# A minibinder against a Caldithrix DsbA family protein

A phenylalanine in a surface loop is the landmark of this site on a DsbA family protein from Caldithrix sp. The structures and the effects on binding described here come from a prediction model, so they are plausible estimates and not measurements.

Target sequence, possibly one domain of the protein: MKKELIYIGDPMCSWCWGFSPVWQEIRKQFQDHLAFSVMVGGLRSGISEVLNEELKQYIRGHWTEVNQMTGQPFSFDFFNRDNFIYNTEPACRAIVTIRNLKPNLVFSYFESLHYSFYVENHDITTTAVLSSNGEKIGVANETFQPMFNSQKIIDETSSDFETVKKMGVFGFPSLVLKEGEKIIPVSRGYQTLDALSSRLKELLAPV

Starting binder, 76 residues: SEWAGIYRRAAAVLERLPEVTEARRAGLDFLLEHARSPAAGRELVASLEQAEDADDFNDRLIALVEKNGHYRELSL

That phenylalanine is the target's F170, and the binder surrounds it with F30 and L31 from helix 2 and L61, I62 and V65 from helix 4. Helix 2 also reaches the target's P185 and R188, while helix 4 meets its K165 and K166. The binder's tail, E73 to L76, lies near the target's C13, L43 and H62.

Each candidate is built on and compared with the reference, the best design up to that point. Substitutions are always in the binder.

## Helix 2 and the tail

The first candidate, A23M in helix 2, is predicted to bind more tightly. The alanine only grazes the target, whereas methionine packs against the target's M167, V176, I183 and P185. A long, flexible, nonpolar side chain probably fills this hydrophobic patch better, outweighing the loss of packing between binder N58 and target K166. A23M enters the reference.

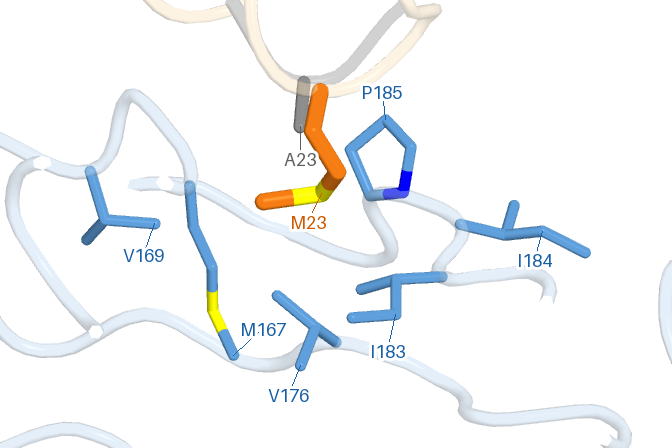
A23M near the target's M167, V176, I183 and P185, with the old side chain in gray, the new one in orange and target residues in blue. The close-ups each come from a single predicted structure, whose polar contacts are dashed; some don't hold up in repeat predictions, and the text doesn't count them.

With L74N, in helix 5, computed binding goes down. The leucine lightly brushes the target's W15, Y58 and H62. The asparagine variant makes a backbone hydrogen bond to H62, and binder L76 gains one to target Y86, but binder S75 loses its packing on target C13. The added bonds evidently do not compensate, and a nonpolar residue may suit these aromatic surroundings better.

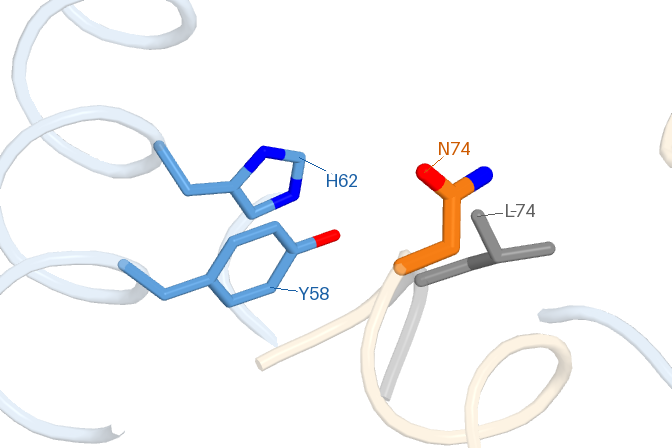
L74N beside the target's Y58 and H62.

G27Y, in helix 2, brings a large predicted loss. The glycine sits just within reach of the target's G168 and F170, and with tyrosine the model cannot place the binder reliably. The helix probably runs too close to the target's loop to accommodate a ring.

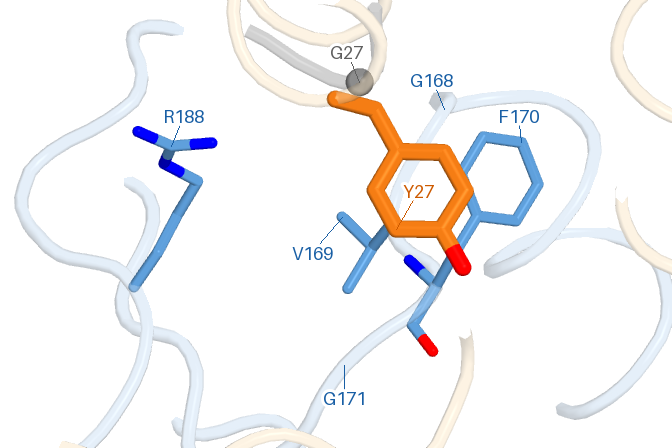
G27Y laid onto the reference pose, with the target's G168, V169, F170, G171 and R188.

The candidate M23V/R24E/E66Y is much less likely to bind, by the model. The shorter V23 no longer reaches the target's V176, E24 lacks the arginine's hydrogen bond to the target's K166 backbone, and Y66 in helix 4 merely rests against target K165, where glutamate formed a salt bridge. Binder A26, L31 and N58 also lose contacts. Any of these changes could contribute, and their shares cannot be separated.

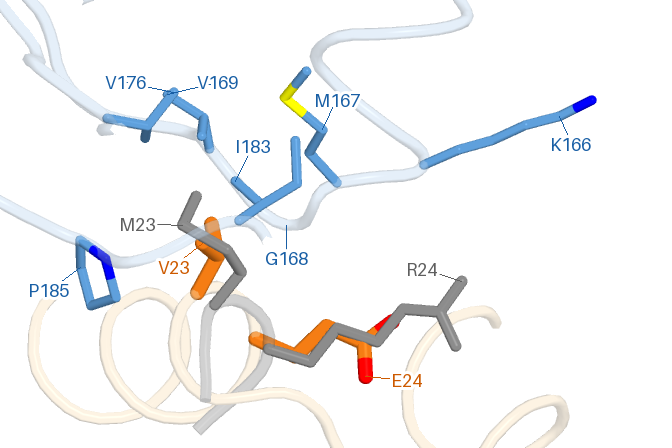
M23V and R24E near the target's K166, M167, V176, I183 and P185.

E22A, in helix 2, leaves computed binding about level. Both side chains lie against the target's P185, so the carboxylate appears to add little there. The reference keeps E22.

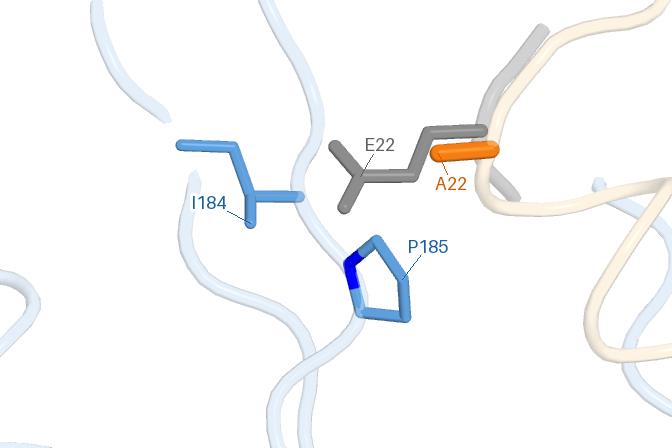
E22A next to the target's I184 and P185.

## Helix 5 and the target's R44

For Y71N, the predicted effect is strongly negative. This helix 5 tyrosine has no consistent contact with the target, yet replacing it leaves the model without a dependable complex. The interface contacts offer no explanation, though the ring may support the binder's own fold or position its tail.

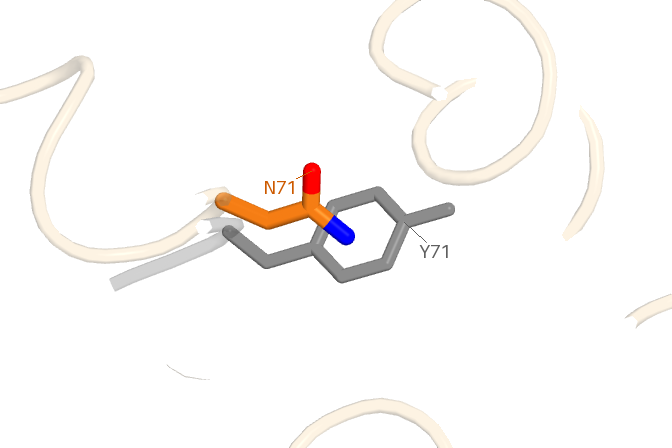
Y71N, with no target residue close enough to be drawn.

R72E makes little difference to predicted binding. The arginine skims the target's L43, while glutamate packs against the target's R44 and forms a salt bridge with it. The charges are complementary, but a surface ion pair may recover little more than the cost of shedding water. The substitution is not kept.

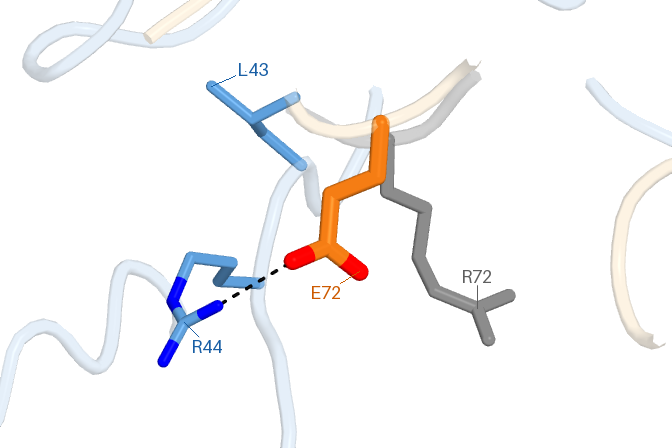
R72E with the target's L43 and R44.

## The target's segment from K165 to G171

Computed binding falls sharply with N58D, in helix 4. The asparagine hydrogen-bonds to the backbone of the target's K165 and K166, and the aspartate variant has no trustworthy pose. Although nearby lysines might seem to invite an acid, the partners here are probably backbone carbonyls. An amide can donate hydrogen bonds to them, which a carboxylate cannot.

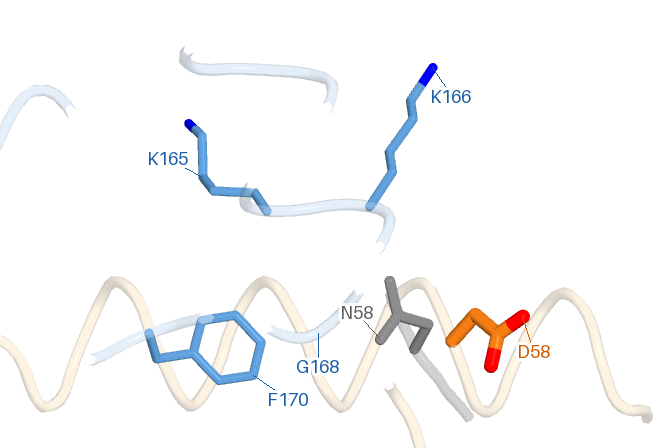
N58D laid onto the reference pose, with the target's K165, K166, G168 and F170.

R24K, in helix 2, is predicted to bind about as well as the reference. Lysine preserves the arginine's hydrogen bond to the target's K166 backbone and adds packing on its M167. Either basic side chain seems adequate, and R24 stays.

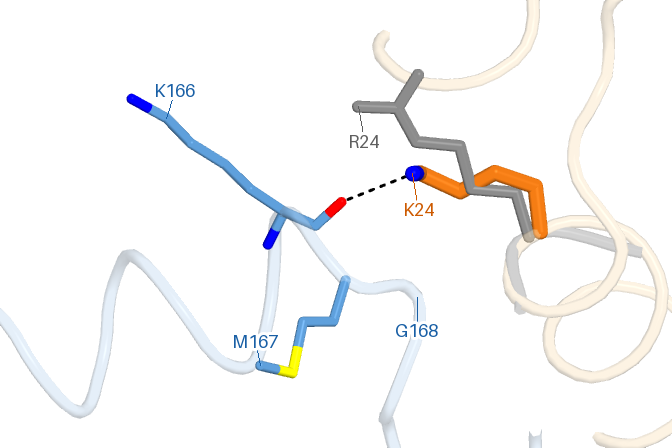
R24K alongside the target's K166, M167 and G168.

The candidate F30L is predicted to bind far more weakly. In helix 2, the phenylalanine covers the target's F170 and G171, and with leucine the model settles on no clear arrangement. A flat ring can lie against both an aromatic neighbor and the exposed backbone of a glycine, which a smaller, branched side chain probably cannot match.

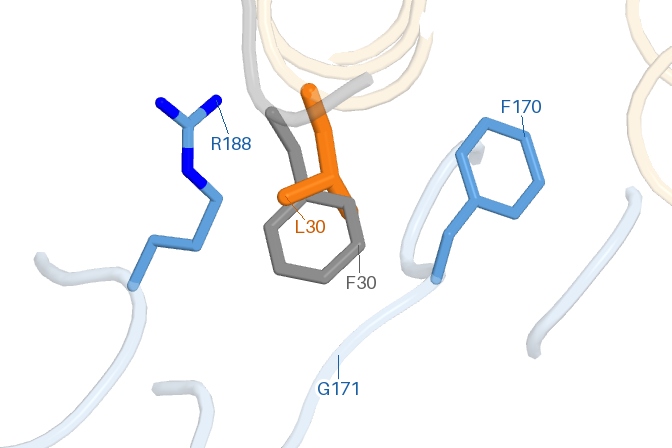
F30L near the target's F170, G171 and R188.

## Around the target's R188, F172 and F170

For R24M/A26E/S75F, the predicted effect is roughly neutral. M24 gives up the hydrogen bond to the target's K166, while E26 stays against target P185 and replaces a backbone hydrogen bond to target R188 with a salt bridge. In the tail, F75 keeps the main-chain bond to target S14 and packs on L43, G171 and F172, but lacks the serine's contact with C13 and its hydrogen bond to F172. Binder L76 trades a backbone bond to target S14 for one to Y86. Gains and losses may cancel, and the reference is unchanged.

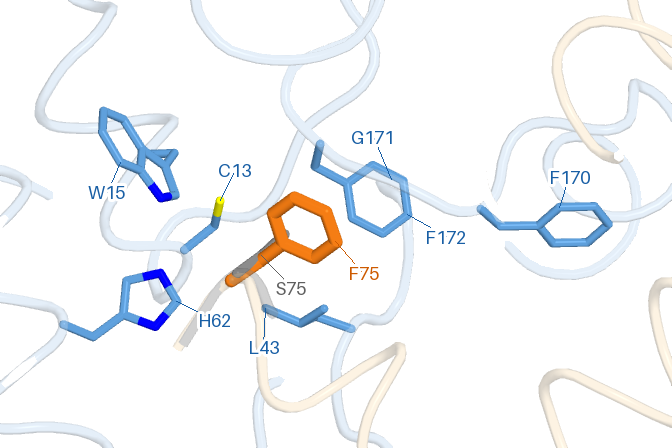
S75F among the target's C13, L43, G171 and F172.

L61Q, in helix 4, yields a predicted gain. Leucine and glutamine both pack on the target's F170, so the contacts do not reveal why. Glutamine may keep its methylene groups against the ring while offering a polar tip to water. The reference now carries A23M/L61Q.

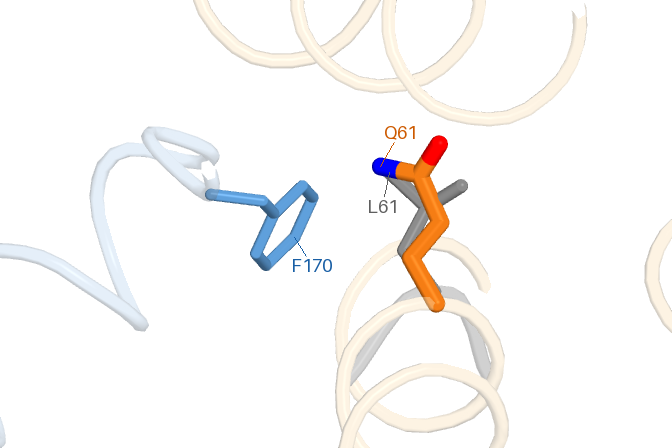
L61Q beside the target's F170.

Computed binding goes up with D29E/R36P/G69P. In helix 2, D29 hardly reaches the target's R188, whereas the longer glutamate forms a salt bridge with it. Position 36, in a loop, and position 69, in helix 5, make no lasting target contact before or after, though prolines could stiffen the binder. Binder N58 exchanges its hydrogen bond to target K166 for packing. No single substitution can be given the credit, and all three join the reference.

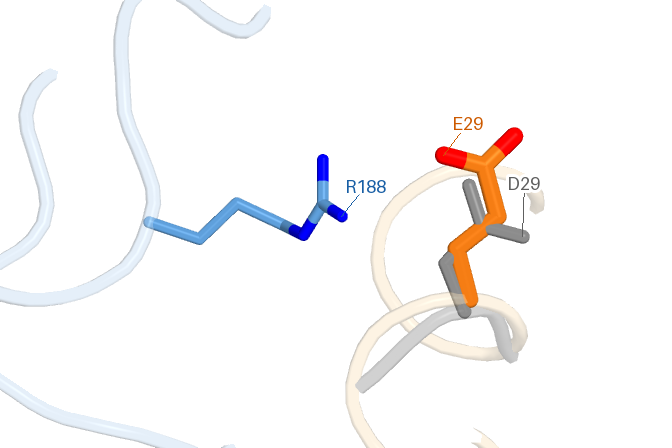
D29E with the target's R188.

## The helix 2 face and its neighbors

R24L/L31W/E73L gives a large predicted loss. L24 cannot make the arginine's hydrogen bond to the target's K166. W31 still touches target F170, and L73 still packs on target L55 and Y58, adding a backbone bond to H62. Elsewhere, binder F30 loses F170 and binder E33 loses its salt bridge to target R188, although A26 gains packing there. The bulky tryptophan may displace its neighbor F30, but this candidate does not isolate the cause.

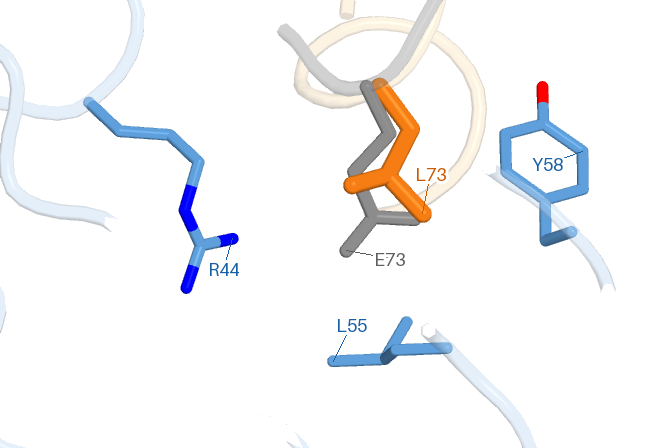
E73L near the target's R44, L55 and Y58.

With A26V, computed binding holds roughly steady. Valine rests on the target's P185 as alanine does, while binder E29 loses its salt bridge to target R188. This suggests that the bridge is not decisive by itself. The reference keeps A26.

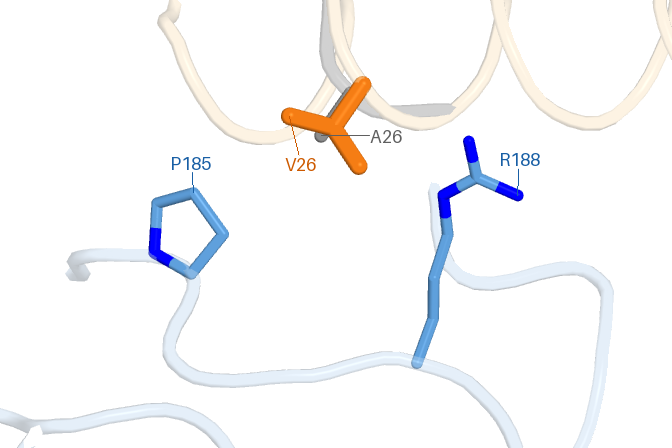
A26V next to the target's P185 and R188.

G27Y, now made on the updated reference, is much less likely to bind, by the model. This time there is a pose to inspect. Where glycine made only glancing contact, tyrosine packs on the target's G168, V169, F170 and R188 and hydrogen-bonds to its S174. Meanwhile, binder M23 loses target M167, F30 loses F170, and N58 loses its bond to the K165 backbone. The ring seems to act as a wedge, making its own contacts at the expense of more valuable ones.

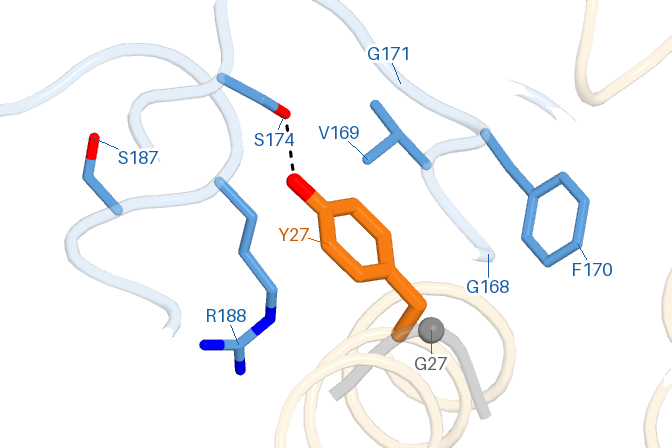
G27Y among the target's G168, V169, F170, S174 and R188.

The predicted effect of A26I/L31F/I62Q is strongly negative. I26 extends its packing from the target's P185 to R188, and F31 remains on target F170, but Q62 in helix 4 keeps only the isoleucine's contact with K165 and leaves F170. Binder R24 gains contacts with target K165 and G168, while M23 loses M167 and I183, and N58 loses its bond to K165. Crowding along helix 2 and poorer coverage of F170 are both plausible causes.

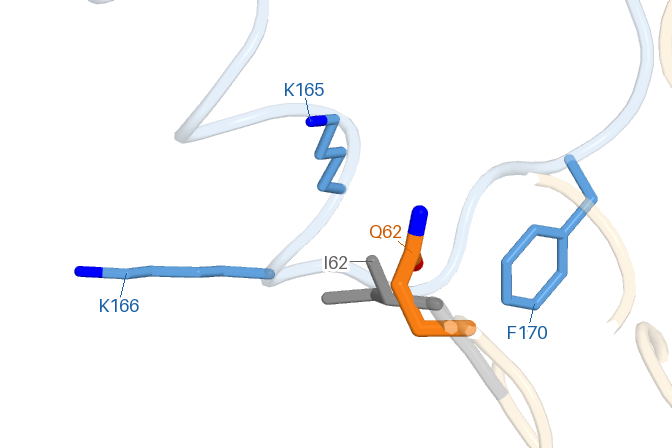
I62Q with the target's K165, K166 and F170.

## The whole interface

The best design carries A23M/D29E/R36P/L61Q/G69P. It is predicted to bind far more tightly than the starting binder, and the model is confident in its interface.

Final sequence: SEWAGIYRRAAAVLERLPEVTEMRRAGLEFLLEHAPSPAAGRELVASLEQAEDADDFNDRQIALVEKNPHYRELSL

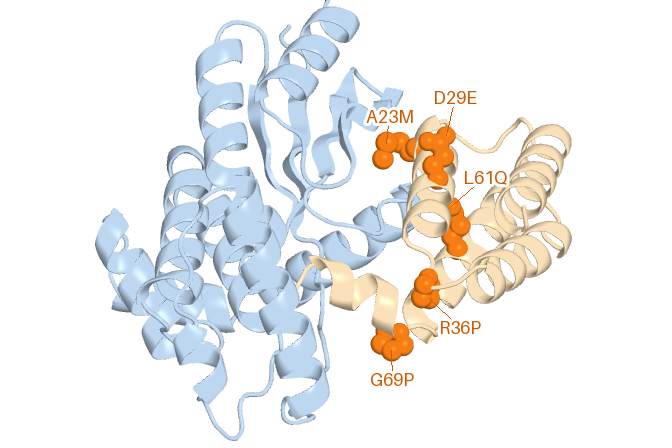
The final complex, with the target in pale blue, the binder in pale orange and the side chains that differ from the start as orange spheres.

The predictions favor a binder that encloses the target's F170 closely, with an aromatic ring at position 30, glycine at 27 and glutamine in preference to leucine at 61. L31, I62 and V65 complete this enclosure, although none is tested alone. The target's patch of M167, V176, I183 and P185 favors a long nonpolar side chain at binder position 23, and the backbone around its K165 favors an amide over an acid at 58.

In the modelled complex, binder E29 and E33 pair with target R188, and E66 with target K165. The tail attaches through backbone hydrogen bonds and the packing of E73, S75 and L76, and the predictions favor keeping Y71 and L74. Positions 22, 24, 26 and 72 tolerate some change, and an extra salt bridge does not reliably raise computed binding.

The changes to avoid, by the model, are a bulky residue at 27, loss of the rings at 30 or 71, aspartate at 58 and asparagine at 74. Both combinations that enlarge position 31 also fare poorly, and new contacts appear to be of little use when they displace those at the target's F170, M167 or K165.